Q: A tryptophan ends the target's chain, in a loop at the binding site. What is this protein, and what faces it?

A: It is a protein unc-13 homolog B-like sequence from Deuterostomia, possibly a single domain, facing a nanobody. All structures and binding changes here are computed predictions, not observations.

Q: Take this target sequence: MSLLCVRVKKAKLQGPPDKFNAYVTLKVQNVKSTTITVRGDQPCWEQDFMFEISRLDLGLIVEVWNKGLIWDTMLGTAWIPTQKHLPFRGGGPW
And this starting nanobody: QVQLVESGGGVVQPGRSLRLSCAASGSISSFNSIGWYRQAPGKQRELVASIRTGSGSTNYADSVKGRFTISRDNSKNTMYLQMNSLKPEDTAVYYCYAKARIGNVDLDSDANYYWGQGTQVTVSS

Backbone model:
């Protein structure tokens, strides 16, 4: 059993700010966690998620969605292999 | 499946040079940016150098500007960090990284990075 801690901070979206009401979904094994929705082309969530994982080979699916009135649109997705080293606080190089 | 493998670390005297390599399995087109972090004992990881894959623009930590140069060879799926005029404070484990492309979204999170296993660089007389 391992603990995967993930912080989802913010995004920059391509398009007019009034077009977007975005959220991020994280999927690990059979667990799905989702941020709140935030309007604008630079949503800021600053949300932390914690997953208890038993299978390191399944990885993590990251999805970014735009919430619509009738249906949501996927803006992008990536599959990330689970890694053994600790994640950086606040994500990536900045 | 993306894997990053660093090489080129070692023990050198101050003022000397090393070149680090990071070979990627999978396409570099899967990444928004690539680069190098380092971590000295007892300290947090810090950014050393990065390249945005689209624009090619580079960014360097102030402590390495003018001494370190990041580059890439897309035909070999490899990036490099040329480290000149090495100082004892450059001693660290160096990690290559790649930031996953998520459509046209520039996402800042813990979740969308691939990391190598690290290579030790020691600068000591």
């Amino acid at each position: 059993m391992s603990l995967l801690c993930v912080r989802v901070k913010k995004a920059k979206l391509q398009g007019p700010p009034d077009k977007f009401n975005a959220y991020v979904t994280l999927k690990v094994q059979n667990v799905k966690s989702t941020t709140i929705t935030v309007r604008g082309d630079q949503p800021c969530w600053e949300q932390d998620f914690m997953f208890e994982i038993s299978r390191l080979d399944l990885g993590l699916i990251v999805e970014v969605w735009n919430k619509g009135l009738i249906w949501d649109t996927m803006l992008g997705t990536a599959w990330i292999p689970t890694q053994k080293h600790l994640p950086f606080r606040g994500g990536g190089p900045w | 499946q993306v894997q990053l493998v660093e090489s080129g670390g070692g023990v050198v005297q101050p003022g000397r040079s090393l070149r680090l390599s990071c070979a990627a399995s999978g396409s570099i087109s899967s990444f928004n940016s690539i680069g190098w972090y380092r971590q000295a004992p007892g300290k947090q990881r810090e950014l050393v150098a990065s390249i945005r894959t689209g624009s090619g623009s580079t960014n360097y930590a102030d402590s390495v500007k003018g001494r370190f140069t990041i580059s890439r060879d897309n035909s070999k799926n490899t990036m490099y960090l040329q480290m000149n005029s090495l100082k004892p404070e450059d001693t660290a484990v160096y990690y290559c990284y790649a930031k996953a492309r998520i459509g046209n979204v520039d996402l800042d999170s813990d979740a969308n990075y691939y990391w190598g296993q690290g290579t030790q660089v020691t600068v000591s007389s």
How do I tell their residues apart?

A: Numbering is sequential along each chain. Residues above 100 are the binder's, and the edits fall in its CDR3 loop; lower numbers are the target's unless stated. Each round edits the template, the best design so far.

Q: Would arginine in place of Ile102, serine in place of Gly103 and asparagine in place of Ser109 help or hurt? Ile102 rests on Val62 and Gly76 through Ala78, Gly103 grazes Leu75, and Ser109 touches Val8.

A: Hurt badly, by prediction. No reliable pose emerges. Charge on that largely nonpolar patch is one possible cause.

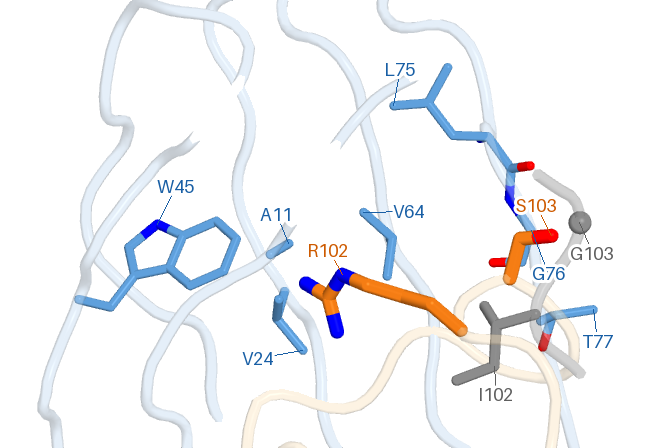
Arginine 102 and serine 103 overlaid on the earlier pose near Val64, Leu75 and Gly76, with old side chains gray, new ones orange and target residues blue. These views use one predicted model apiece and draw its polar contacts as dashes; a bond that most other predictions lack is treated as absent in the text.

Q: In brief, what follows from valine in place of Asp108, which pairs backbones with Lys9 and Lys10, and aspartate in place of Ser109, against Val8?

A: Steep predicted decline. The binder finds no convincing placement; aspartate may suit Val8's greasy surroundings poorly.

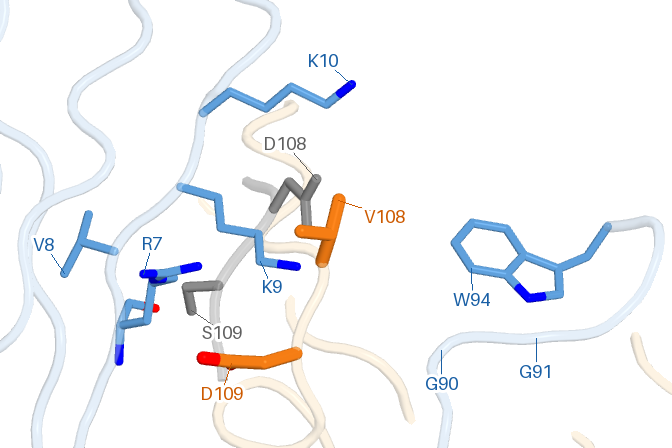
Valine 108 and aspartate 109 near Val8, Lys9 and Lys10.

Q: What's the outcome of tyrosine in place of Asp108, beside those lysines, and arginine in place of Tyr114, which lies on Ile80 and Pro81?

A: A predicted improvement, and this becomes the template. Tyr108 keeps the backbone bonds and lies against Lys10 and Trp94, that terminal tryptophan. Arg114 hydrogen-bonds to Pro81's backbone, and Ser109 to Arg7's. The ring plausibly ties strand to tail, though either edit could be responsible.

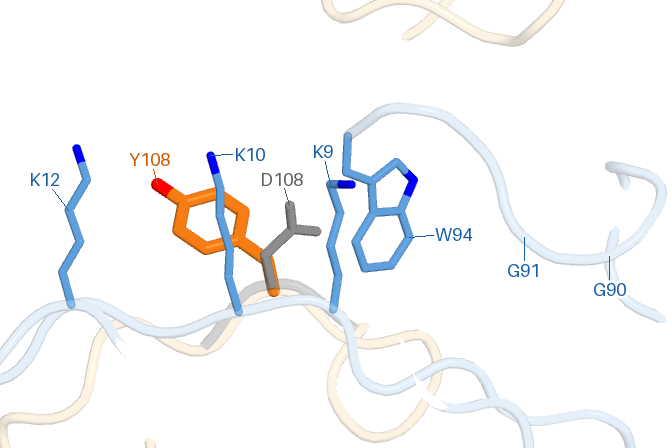
Tyrosine 108 with Lys9, Lys10 and Trp94.

Q: Val105 nestles among Leu13, Val64 and Leu75. With tryptophan in place of both Val105 and Tyr108, how would the binder fare?

A: Likely far worse than the template, with no dependable pose. Tryptophan may overfill the valine's niche.

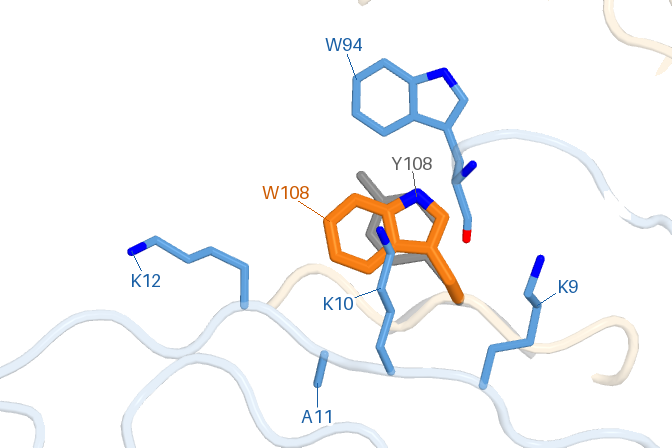
Tryptophan 108 near Lys10, Lys12 and Trp94.

Q: Would histidine in place of Ser109 and Tyr113, with threonine in place of Arg114, help or hurt? They currently meet Arg7 and Val8, Trp94, and Pro81 and Gln83, respectively.

A: Hurt greatly, the model says, leaving the pose uncertain. Histidine may be too bulky at 109.

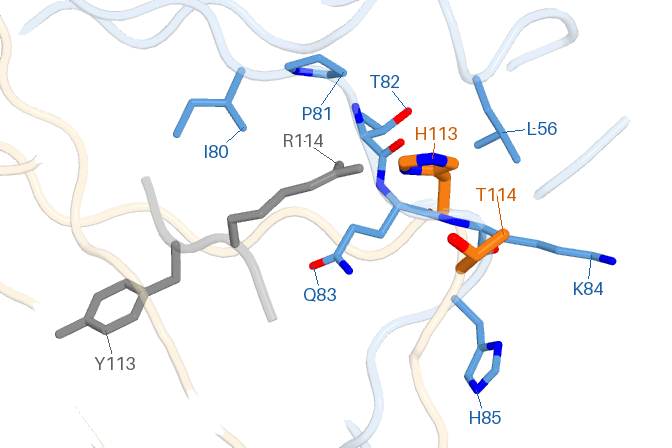
Histidine 113 and threonine 114 overlaid on the earlier pose near Ile80, Pro81 and Gln83.

Q: Sum up leucine in place of Ile102, threonine in place of Asp106 and phenylalanine in place of Tyr108. The old residues touch the Gly76 patch, Lys12, and Lys10 and Trp94, respectively.

A: Predicted decline. Backbone bonds survive, but Thr106 stops packing against Lys12, and the binder's framework loses contacts with Pro93 and Trp94. Aspartate may complement the lysine better.

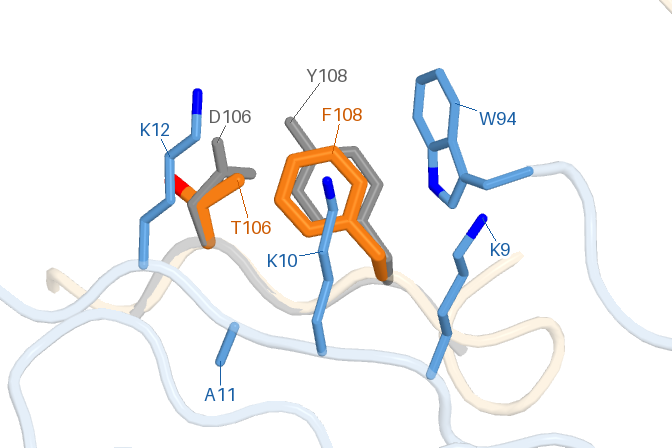
Phenylalanine 108 and threonine 106 with Lys10, Lys12 and Trp94.

Q: What comes of leucine in place of Ile102, on Val62, Gly76 and Thr77, plus glutamine in place of Gly103, which skims Leu75?

A: A large predicted reduction, with no trustworthy pose. Leucine kept a pose last round, so suspicion falls on glutamine: the loop may need glycine's flexibility.

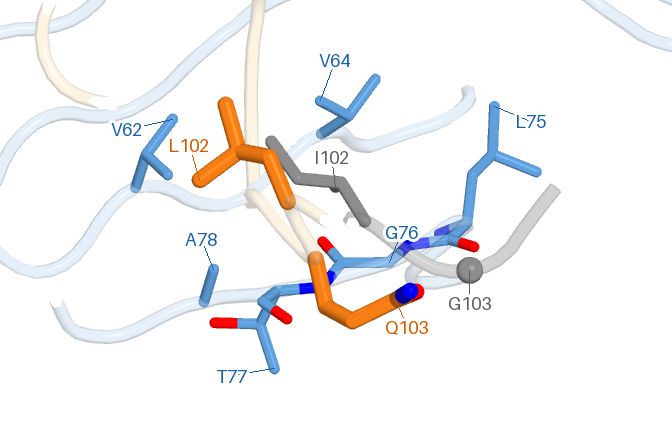
Leucine 102 and glutamine 103 overlaid on the earlier pose near Leu75, Gly76 and Thr77.

Q: How would the binder fare with proline in place of Ile102, glutamate in place of Val105 and leucine in place of Arg114? These now touch the Gly76 patch, the Leu13 niche and Pro81.

A: Likely much worse, with no settled placement. Proline could distort the loop, and glutamate would put charge among hydrocarbons.

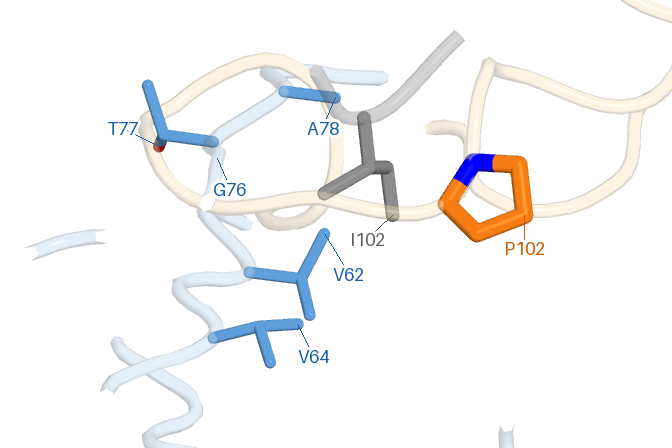
Proline 102 overlaid on the earlier pose near Val62, Gly76 and Thr77.

Q: Would glutamine in place of Arg101, valine in place of Ile102 and isoleucine in place of Arg114 help or hurt? Arg101 only brushes Thr77 and Ala78, Ile102 covers the Gly76 patch, and Arg114 bonds to Pro81.

A: Help, by prediction, so all three enter the template. Gln101 stays peripheral, Val102 keeps Gly76 and Thr77, and Ile114 packs against Ile80 and Pro81. That nonpolar match may help, but no edit is isolated.

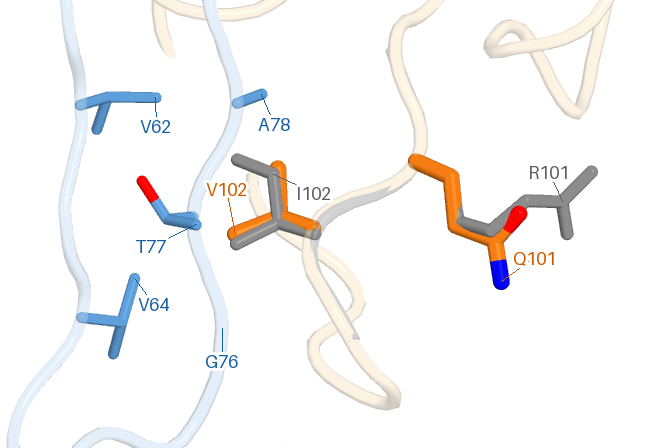
Valine 102 and glutamine 101 with Gly76, Thr77 and Ala78.

Q: What about arginine in place of both Gln101, near Ala78, and Ile114, on Ile80, plus serine in place of Asp110, which hydrogen-bonds to Arg7 and Trp94?

A: Unchanged, near enough, in the prediction; the template stays. Ser110 keeps the Arg7 bonds but not the Trp94 one, while Arg114 regains Pro81's backbone. Gains and losses may cancel.

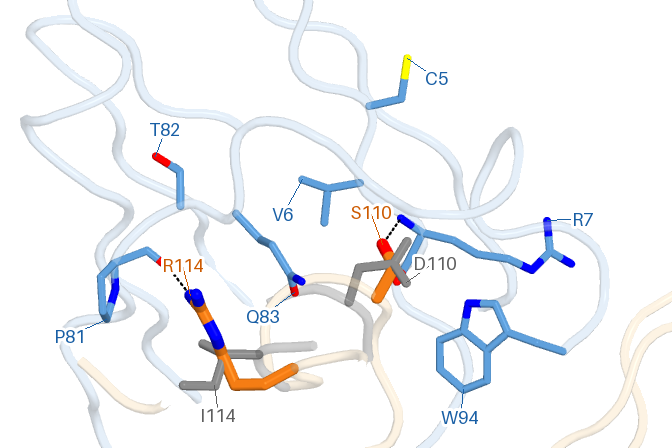
Serine 110 and arginine 114 with Arg7, Pro81 and Trp94.

Q: What's the outcome of isoleucine in place of Val102, on Gly76 and Thr77, again with serine in place of Asp110?

A: A predicted reduction. Ile102 adds Ala78, but the Trp94 hydrogen bond goes, Ala111 leaves Val62 and Ile114 leaves Ile80. Serine was tolerated last round, so the larger residue at 102 may contribute.

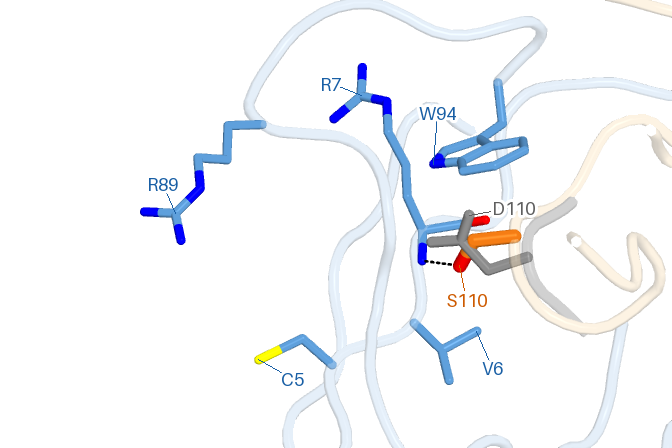
Serine 110 with Val6, Arg7 and Trp94.

Q: How would it fare with isoleucine in place of Val102 and aspartate in place of Tyr108, which touches Lys10 and Trp94?

A: Likely far worse. Asp108 forms a salt bridge with Lys9, but its backbone now pairs with Arg7, and Ile102 moves to Ile80. The loop apparently slips out of register, which a charge pair doesn't repay.

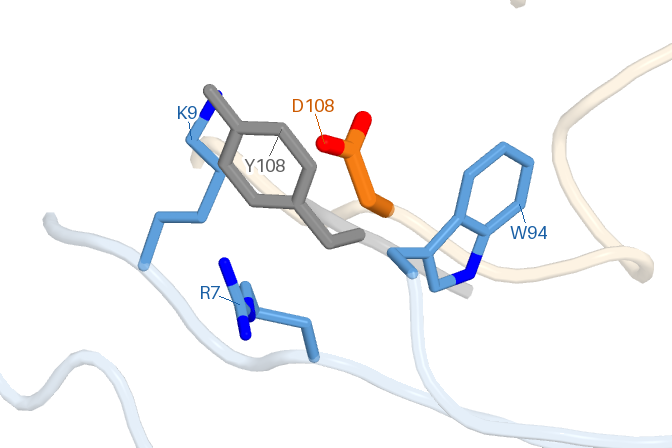
Aspartate 108 with Arg7, Lys9 and Trp94, the old binder overlaid on the new pose.

Q: Would methionine in place of Leu107, glutamate in place of Ser109 and alanine in place of Tyr113 help or hurt? Leu107 lightly touches Val24, Trp45 and Val62, Ser109 bonds to Arg7, and Tyr113 leans on Trp94.

A: Hurt severely, as modelled, with no credible pose. Glutamate may crowd the strand, while alanine removes a ring from Trp94.

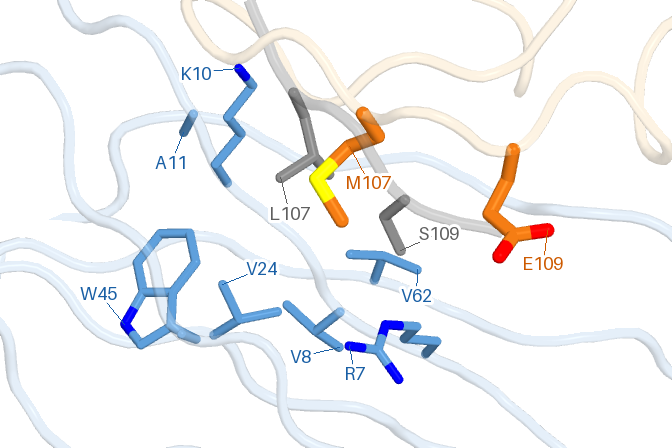
Methionine 107 and glutamate 109 near Val8, Val24 and Trp45.

Q: Briefly, what of phenylalanine in place of Leu107, asparagine in place of Asp110 and valine in place of Tyr113? The first sits near Trp45; the others contact Trp94.

A: Sharp predicted decline, without a clear pose. Two Trp94 partners change together, which may loosen the target's tail.

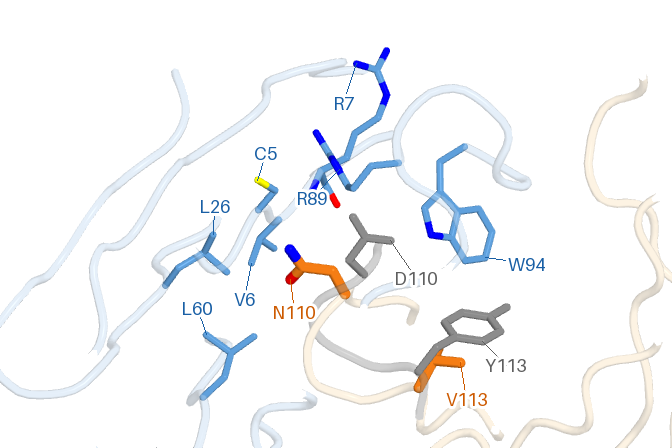
Asparagine 110 and valine 113 overlaid on the earlier pose near Arg7 and Trp94.

Q: What results from proline in place of Gly103, alongside Leu75 through Thr77, and asparagine in place of Asp110, on Arg7 and Trp94?

A: A major predicted reduction, and no firm placement. Proline may forbid the turn glycine allows, though asparagine could share the blame.

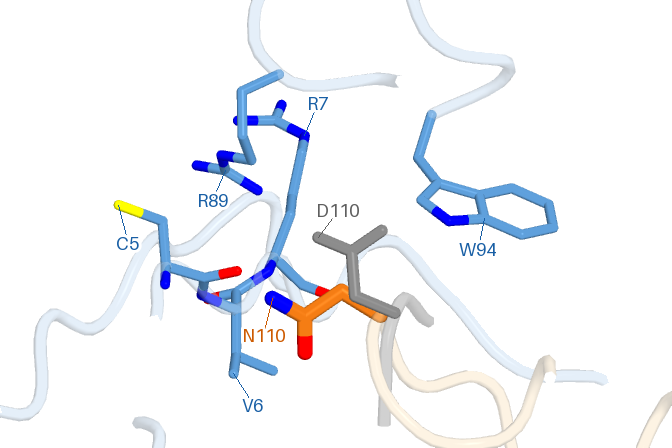
Asparagine 110 overlaid on the earlier pose near Val6, Arg7 and Trp94.

Q: How would it fare with methionine in place of Gln101, tryptophan in place of Asp106 and leucine in place of Ala111? They sit by Ala78, on Lys12, and on Leu60 and Val62, respectively.

A: Likely much worse. Leu111 adds Val6 and Leu26, and Trp106 reaches Trp94, but Asp110 and Tyr113 lose their hold on Trp94. The added bulk seems to rearrange the tail.

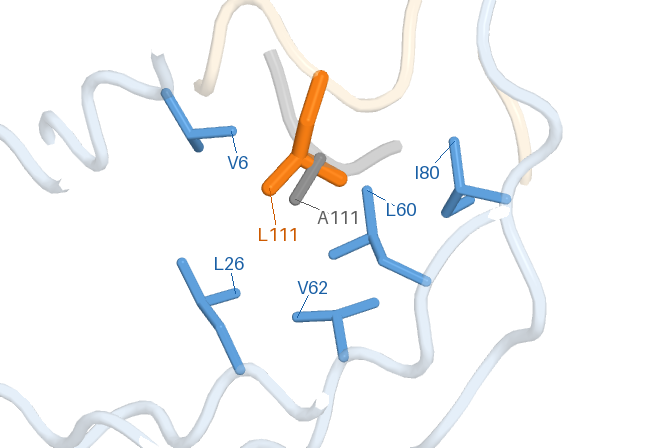
Leucine 111 among Val6, Leu26, Leu60 and Val62.

Q: Would aspartate in place of Ala111, phenylalanine in place of Tyr113 and valine in place of Ile114 help or hurt? They cover Leu60 and Val62, Trp94, and Ile80 and Pro81.

A: Hurt considerably, by prediction. Phe113 keeps Trp94, but Val114 only grazes Gln83, and Asp111 presses against Val6 and Val62, where charge is probably costly.

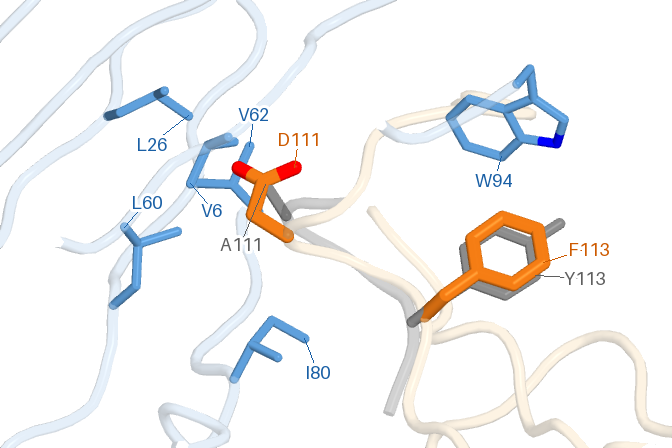
Aspartate 111 and phenylalanine 113 with Val6, Val62 and Trp94.

Q: In short, what of aspartate in place of Val105, in the Leu13 niche, and glutamine in place of Tyr108, against Lys10 and Trp94?

A: Heavy predicted decline, with the pose unresolved. Both trade hydrophobic surface for polar groups, which presumably pack poorly here.

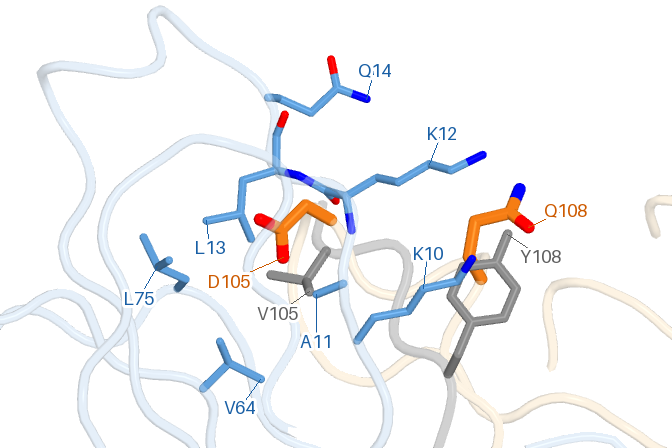
Aspartate 105 and glutamine 108 overlaid on the earlier pose near Lys10, Leu13 and Leu75.

Q: What's the outcome of valine in place of Asp106, on Lys12, and leucine in place of Tyr113, on Trp94?

A: A predicted reduction. Val106 retains only the backbone bond, and Leu113 shifts to Pro93. Losing the charge match or the ring could each explain it.

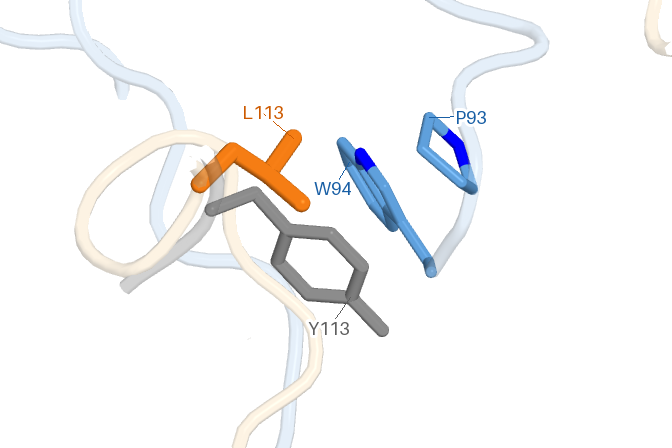
Leucine 113 with Pro93 and Trp94.

Q: Which design comes out best?

A: The one carrying Gln101, Val102, Tyr108 and Ile114, predicted to bind far better than the start, with a confidently modelled interface: QVQLVESGGGVVQPGRSLRLSCAASGSISSFNSIGWYRQAPGKQRELVASIRTGSGSTNYADSVKGRFTISRDNSKNTMYLQMNSLKPEDTAVYYCYAKAQVGNVDLYSDANYIWGQGTQVTVSS

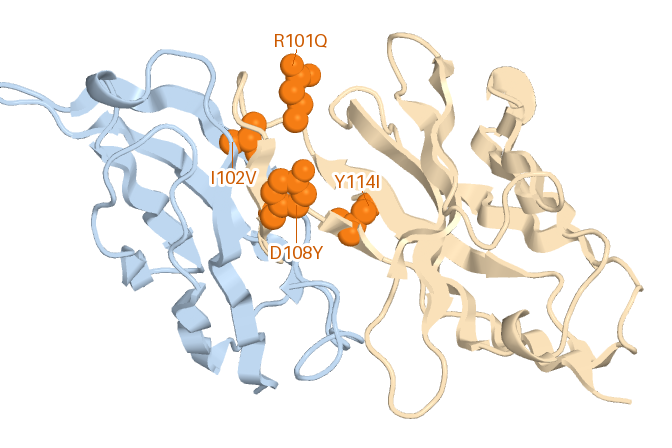
The final complex, target pale blue and binder pale orange, with changed side chains as orange spheres.

Q: What does this target want from a binder?

A: The predictions favor a loop whose positions 106, 108 and 110 pair backbones with the strand from Arg7 to Lys12, preferably with aspartate at 106 and 110. They favor tyrosines at 108 and 113 against Trp94, while the binder's framework Tyr37, Arg45, Tyr95 and Trp115 hold the loop from Pro87 to Pro93. Compact nonpolar residues suit 102, 105 and 111; isoleucine suits 114, though arginine appears workable.

They disfavor charge or bulk at 105 and 111, and replacing Gly103, Leu107 or Ser109. Since edits always come in groups, each single-position preference remains an inference.